# Fitting a minibinder to a Caenorhabditis DUF4440 domain-containing protein

The binder covers a largely hydrophobic patch on a Caenorhabditis DUF4440 domain-containing protein, formed by a helix, strands and loops. Charged residues sit around the patch, and the site continues along the proline-rich tail of the target chain.

Target sequence: MSKEEFQKIHDEMRALKTAGKHDEFAKKFAAKDAIFMGPLHDPCNAADAAKLAGSEKMAALVKSDFNVKIDDITQLGDVVIERCTITAKLPTGDKTGWSLAVWVKEGGAWKIRNSCTTFKAPIPQQ

The binder has 67 residues, arranged as an N-terminal loop and three helices.

Starting design: SVKRFTEEQIREEKAFKRFLFNLLDLEDLERFKRNAERSIEEASEDYKQYYEVQLYVLEELIREKSQ

Structure prediction before any mutation:
Amino acid sequence: MSKEEFQKIHDEMRALKTAGKHDEFAKKFAAKDAIFMGPLHDPCNAADAAKLAGSEKMAALVKSDFNVKIDDITQLGDVVIERCTITAKLPTGDKTGWSLAVWVKEGGAWKIRNSCTTFKAPIPQQ
Amino acid sequence: SVKRFTEEQIREEKAFKRFLFNLLDLEDLERFKRNAERSIEEASEDYKQYYEVQLYVLEELIREKSQ
């Protein structure tokens, strides 16, 4: 599995999110019993993640410009561990974060089993 | 020795956390406030200030959204 193949998957995921097709996103890319973890919510299943992503309260963040750079892909049989750098252009300035995703093969397609996304905390200088 | 956040880091962190936490409703804001209070008690000395900034922002937003 190449970074190019996963980049195409990420492009499609972004297109679905940009189009507001959060249910389609979950159906196509969430594994059975998938759990999504992020900085603004408790761990949640795919249906709840889709509902949250489509909610009015999340609109400002969902509409923000996110860039996902794949830093590493490690395949262990039918499991892929993916490490990404996320850059968000927010009204308050650019922010860097990280994501770790575990992908599994379901019905011949790669689907997210778990993901965790966080923003980089500042490091004290002095 | 204990490292500190610069005034610029605090200002930037306040703006960022205000943007993020402003997305939350009151119930979630109160939950995050309790988490920040616990984090201040448990954090290393280097990071207590980081959580204090979060608490400041959360209290500010709770006050605004409660009116």

All structures and effects described here are computed, not measured. Each mutant is made from the current lead and compared with it, beginning with the starting design.

## The hydrophobic patch and the target's tail

Given Gln9→Ser/Leu20→Phe/Tyr50→Arg, the mutant is expected to fall far short of the current lead in binding. In the lead, binder Gln9 hydrogen-bonds to the backbone of target Ile123, Leu20 rests against target Leu40 and Phe119, and Tyr50 covers target Ala121 and Pro122. The mutant cannot be placed reliably on the target, and with these contact positions altered together, no single change can take the blame.

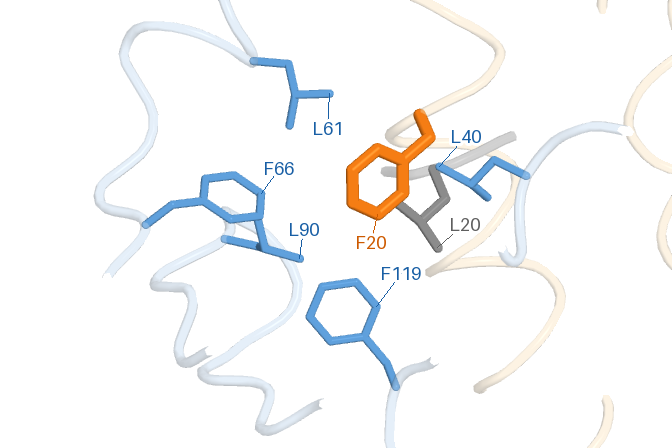
Leu20→Phe, with the old side chain in gray, the new one in orange, and target Leu40, Leu61, Phe66, Leu90 and Phe119 in blue. Only one of the repeated predictions is pictured each time, with dashes for its possible hydrogen bonds; some don't hold up in repeat predictions, and the text doesn't count them.

Against the current lead, Arg4→Tyr/Ala15→Glu/Asp28→Gly roughly ties on predicted affinity and is not kept. Binder Tyr4 retains the backbone hydrogen bond to target Gln125 but not the one to Gln126. Binder Glu15 adds hydrogen bonding to target Thr92, while Gly28 gives up the salt bridge to target Lys57. Gains and losses may be cancelling.

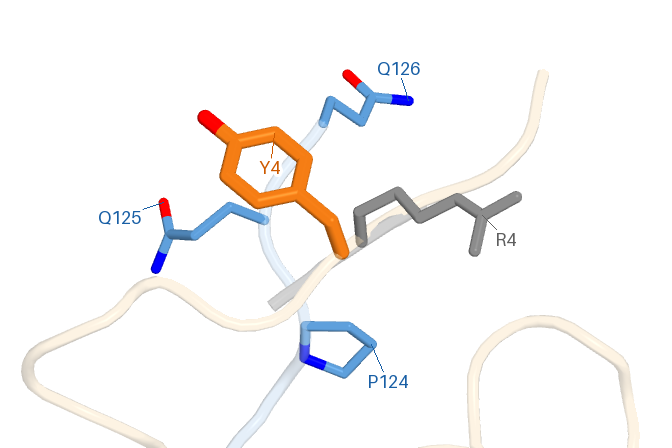
Arg4→Tyr beside target Pro124, Gln125 and Gln126.

The Phe16→Gln/Asp28→Ile mutant is computed to bind less strongly than the current lead. Binder Phe16 normally lies against target Leu90, Lys95 and Phe119, and Asp28 pairs with target Lys57. A polar amide probably suits that greasy surface poorly, and isoleucine cannot form a salt bridge, but there is no trustworthy structure of the complex to confirm either idea.

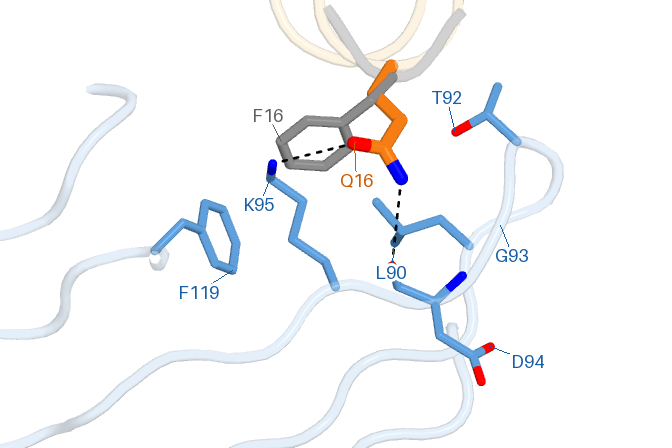
Phe16→Gln among target residues including Leu90, Lys95 and Phe119.

Arg4→Phe/Arg31→Thr/Asp46→Gln behaves in the prediction as a weaker binder. Binder Thr31 loses arginine's salt bridge to target Asp42. The binder also shifts: its Phe4 lies along target Pro122 to Pro124, and its Gln46 settles on Pro124 while its Lys3 and Phe5 leave that proline. Either the lost charge pair or the rearranged tail could be responsible.

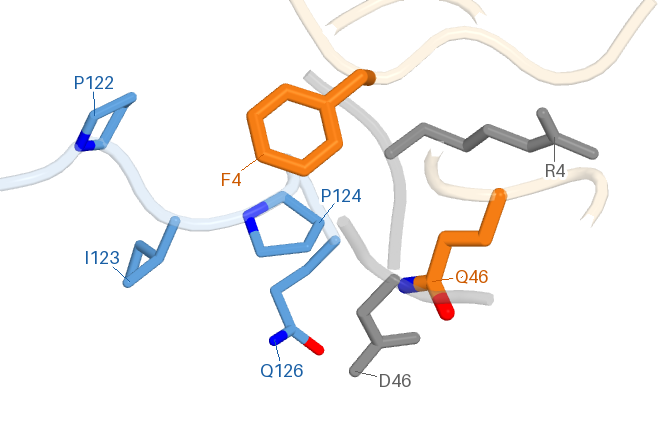
Arg4→Phe and Asp46→Gln with target Pro122, Ile123, Pro124 and Gln126.

Modelled with the target, Phe5→Tyr/Phe21→Arg/Leu23→Phe appears to be a far weaker binder. In the lead, binder Phe5 follows target Pro122 to Pro124, Phe21 only grazes target Leu40, and Leu23 fits against target Met58 and Leu61. A ring at position 23 might crowd the target helix, but the mutant's placement is too uncertain to tell.

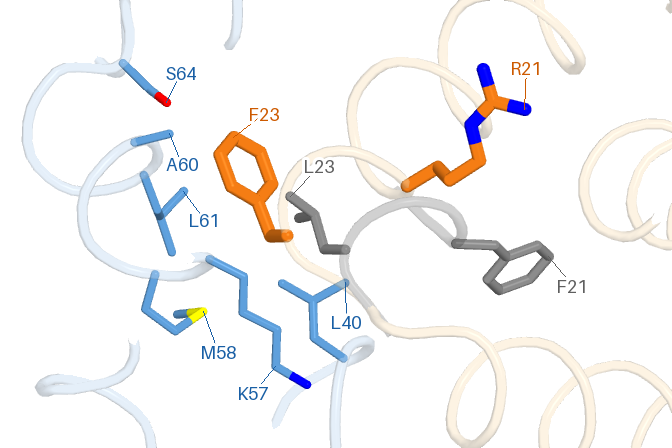
Leu23→Phe and Phe21→Arg near target Leu40, Lys57, Met58 and Leu61.

## The binder's helices and the Leu40 loop of the target

With Arg18→His, the mutant is expected to bind about as well as the current lead, which stays. Neither side chain at this helix 1 position makes lasting contact with the target, so there seems little to gain or lose.

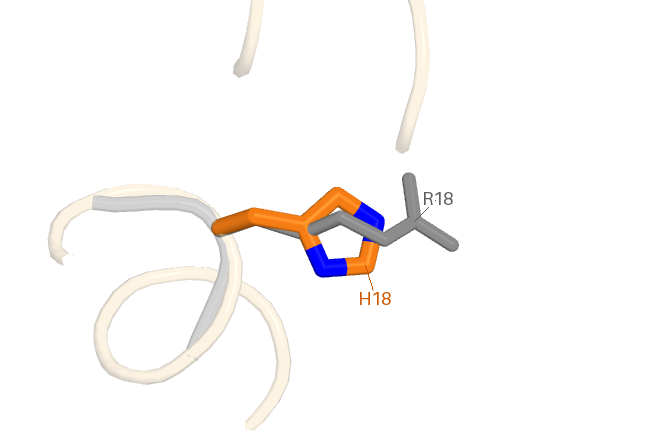
Arg18→His, with no target residue close enough to draw.

Tyr56→Ser, in helix 3, comes out about level on predicted affinity and is left behind. Neither residue engages the target. Elsewhere, binder Leu20 picks up a contact with target Leu61, without evident benefit.

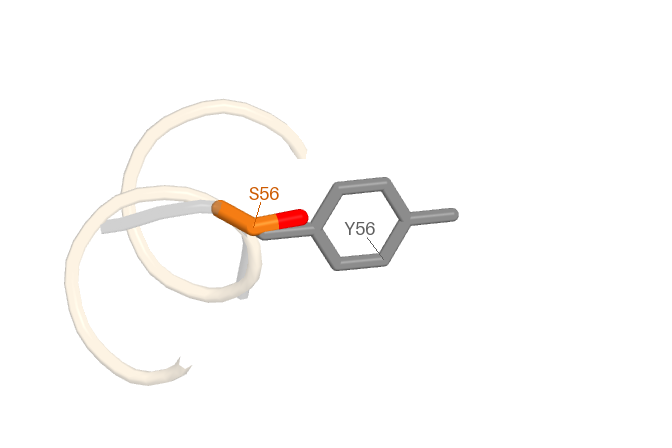
Tyr56→Ser, with no target residue within drawing range.

For Phe32→Trp/Asp46→Asn, computed binding is about as strong as the current lead's, and neither change is kept. In helix 2, the larger ring of binder Trp32 reaches target Pro39 as well as Leu40, but binder Leu24 loses its own contact with that leucine, perhaps an even trade. Binder Asn46 only brushes target Pro124, as the aspartate does.

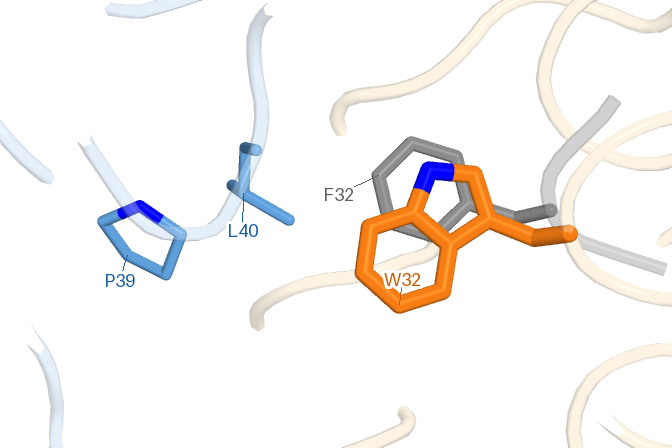
Phe32→Trp next to target Pro39 and Leu40.

## The binder's N-terminal loop and helix 1 face

Arg4→Tyr alone behaves as an improved binder in the prediction and becomes the current lead. As before, binder Tyr4 keeps the backbone pairing with target Gln125 and drops that with Gln126. Binder Lys3 now meets target Gln125 and Arg11 meets target Thr92, while binder Phe19 moves from target Ala60, Pro91 and Thr92 toward Asp65. These contacts offer no obvious cause for the gain. The result does suggest that Ala15→Glu, Asp28→Gly or both offset it in the earlier mutant.

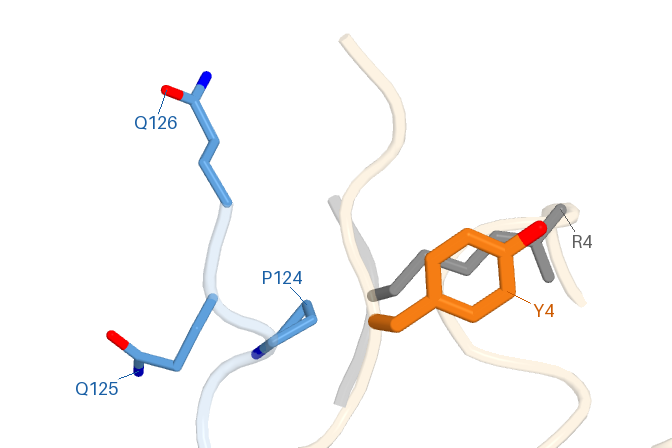
Arg4→Tyr alongside target Pro124, Gln125 and Gln126.

Phe19→Trp/Tyr47→Trp, modelled in the complex, looks like a stronger binder, and both changes are carried forward. Binder Trp19 keeps phenylalanine's contacts with target Leu61, Phe66, Ala88 and Leu90, and exchanges target Asp65 for Phe119. Binder Trp47, in the loop before helix 3, sits on target Pro124 as the tyrosine does. A broader ring filling the hydrophobic patch is a plausible explanation, although neither tryptophan is tested alone.

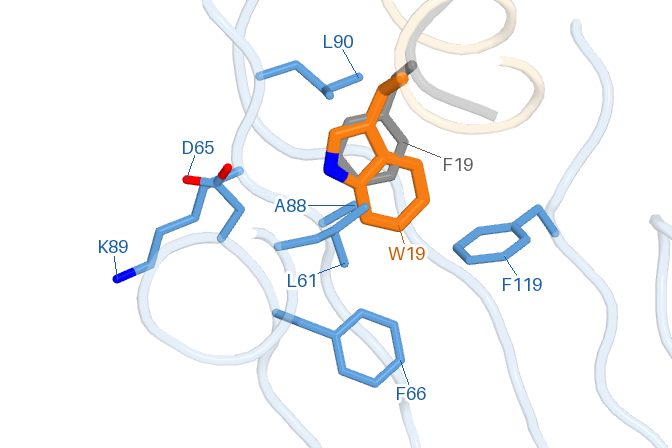
Phe19→Trp among target residues including Leu61, Phe66, Ala88, Leu90 and Phe119.

Given Ala15→Val/Asn35→Arg/Lys65→Arg, the mutant is expected to surpass the current lead in binding, and it takes over. Binder Val15 offers target Thr92 more nonpolar surface than alanine does. In helix 2, where Asn35 has no regular partner, binder Arg35 forms a salt bridge with target Asp42. Binder Arg65, like the lysine, leaves a positive charge near target Lys57. The new salt bridge and the fuller packing are both candidates for the gain.

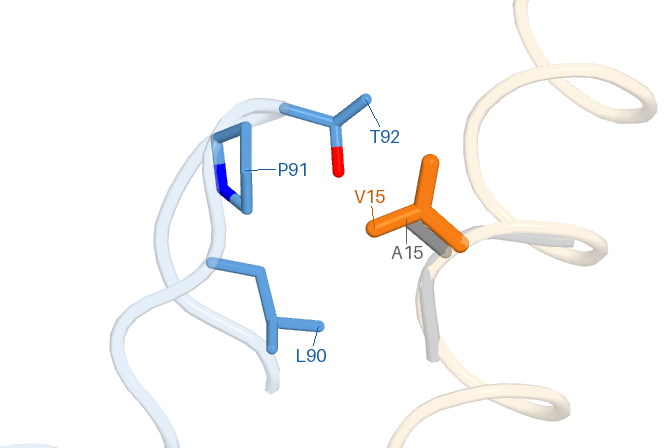
Ala15→Val facing target Leu90, Pro91 and Thr92.

## Around target Pro124 and away from the interface

Against the current lead, Glu7→Asp/Asp46→Gln loses heavily on predicted affinity. Binder position 7, in helix 1, has no stable target contact with either acid. In the loop before helix 3, binder Gln46 presses on target Pro124, which aspartate only skims. Binder Lys3 lets go of target Pro124 to Gln126, and new contacts from binder Thr6 and Trp19 evidently do not rescue the mutant.

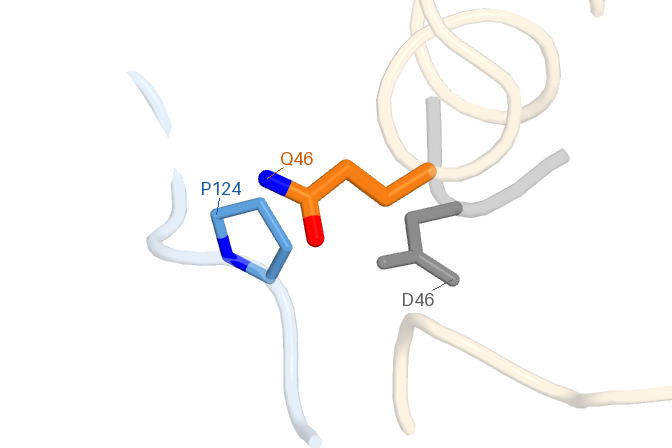
Asp46→Gln beside target Pro124.

Ser39→Ala/Asp46→Gln/Gln54→Asn is computed to bind far less strongly than the current lead. Binder positions 39 and 54, in helices 2 and 3, have no persistent target partner before or after. Binder Gln46 again lies on target Pro124, while binder Tyr4 trades its packing against target Gln125 and Gln126 for backbone pairing with the latter. Suspicion falls on the shared glutamine.

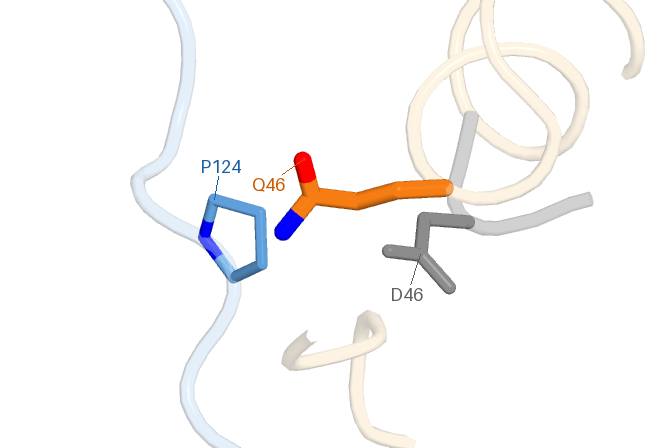
Asp46→Gln shown with target Pro124.

Lys14→Arg behaves in the model as roughly equivalent to the current lead and is not adopted. It preserves the charge at a helix 1 position that does not hold on to the target.

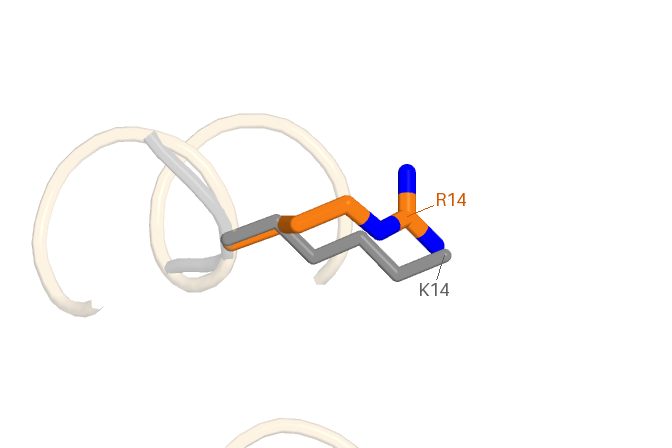
Lys14→Arg, with no target residue near enough to show.

Asp46→Gln by itself, modelled on the target, appears to be a weaker binder. Binder Gln46 contacts target Pro124 and binder Lys3 leaves the tail, although binder Trp19 gains target Pro91 and Thr92, and binder Leu20 gains target Phe119. This isolates a cost for the glutamine despite its closer contact. Asparagine is tolerated in an earlier combination, so the extra length may matter more than the lost charge, perhaps by disturbing how the tail lies.

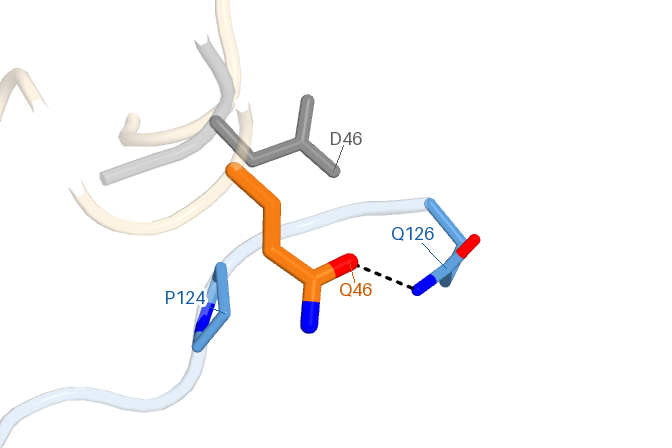
Asp46→Gln near target Pro124 and Gln126.

With Asp46→Gln/Ile62→Val, binding is expected to fall far below the current lead's. Binder Gln46 once more meets target Pro124, and binder Lys3 disengages. Neither residue at binder position 62 has a lasting target contact, so the contacts do not explain the larger drop. Valine might support helix 3 less well.

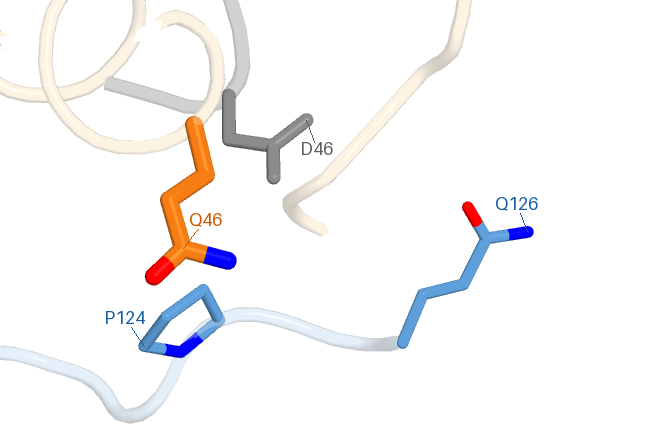
Asp46→Gln with target Pro124 and Gln126.

## The backbone of the target's tail

Set against the current lead, Tyr4→Asn about ties on predicted affinity, so tyrosine stays. Binder Asn4 keeps the backbone bond to target Gln125 but loses tyrosine's other contacts with target Gln125 and Gln126. A ring therefore seems unnecessary here. Binder Lys3 also comes off the tail, which means that its departure alone is unlikely to explain the Gln46 results.

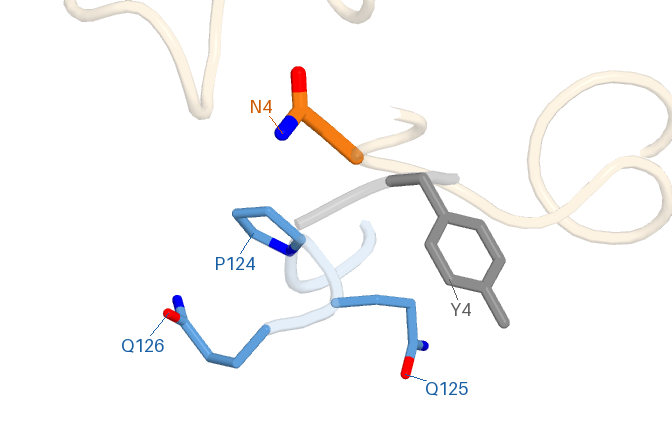
Tyr4→Asn beside target Pro124, Gln125 and Gln126.

For Gln9→Phe, computed binding is far weaker than the current lead's. Binder Gln9 reaches from helix 1 to hydrogen-bond with the backbone of target Ile123. Phenylalanine's ring cannot do that, and leans on target Pro122 instead. Binder Lys3 loses the tail, while binder Tyr4, Phe21 and Asp46 gain packing. The hydrogen bond probably anchors the tail in a way that nonpolar contact cannot replace.

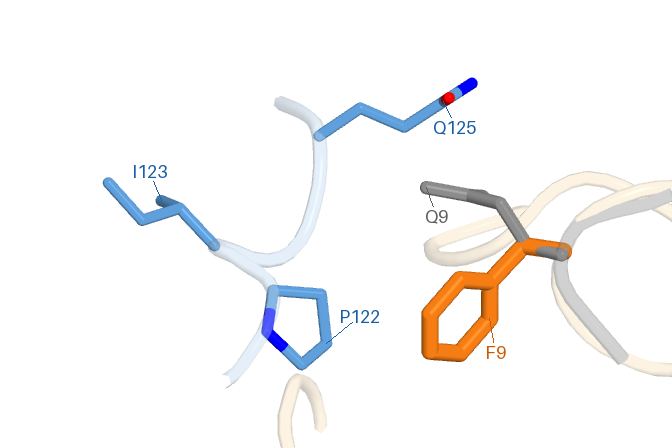
Gln9→Phe with target Pro122, Ile123 and Gln125.

## The interface as a whole

The best design carries Arg4→Tyr/Ala15→Val/Phe19→Trp/Asn35→Arg/Tyr47→Trp/Lys65→Arg. It is predicted to bind far better than the starting design, and its interface is modelled with confidence.

Final design: SVKYFTEEQIREEKVFKRWLFNLLDLEDLERFKRRAERSIEEASEDWKQYYEVQLYVLEELIRERSQ

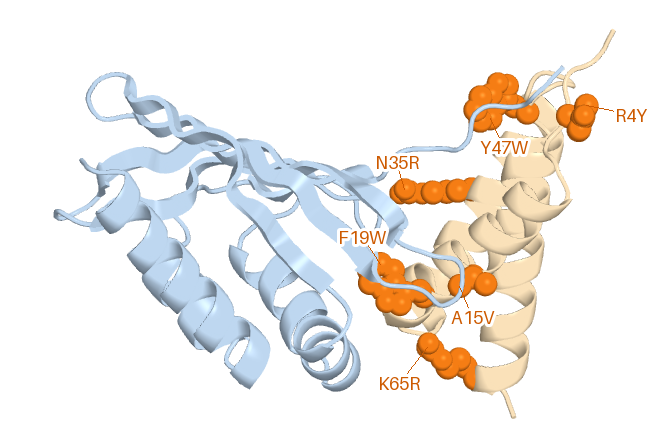
The whole final complex, with the target in pale blue, the binder in pale orange and side chains that differ from the start as orange spheres.

The predictions favor a hydrophobic face on binder helix 1, with aromatic Phe16 and Trp19 and aliphatic Leu20 and Leu23 together covering target Leu40, Met58, Leu61, Phe66, Ala88, Leu90 and Phe119. At the edges, they favor a design with a small nonpolar residue at binder position 15 against target Thr92, Glu13 opposite target Lys95, and arginines at 31 and 35 opposite target Asp42. These preferences rest on modelled contacts and combined changes, so their individual worth is uncertain.

Along the target's tail, the favored arrangement has binder Phe5, Trp47 and Tyr50 laying rings against the prolines, position 4 pairing with the backbone of target Gln125, and Gln9 hydrogen-bonding to target Ile123. Tyrosine and asparagine serve about equally at position 4, and the changes tried at binder positions 14, 18 and 56 make little difference. The predictions argue most clearly against lengthening binder Asp46 to glutamine and against replacing Gln9 with a nonpolar ring, even though both create new packing.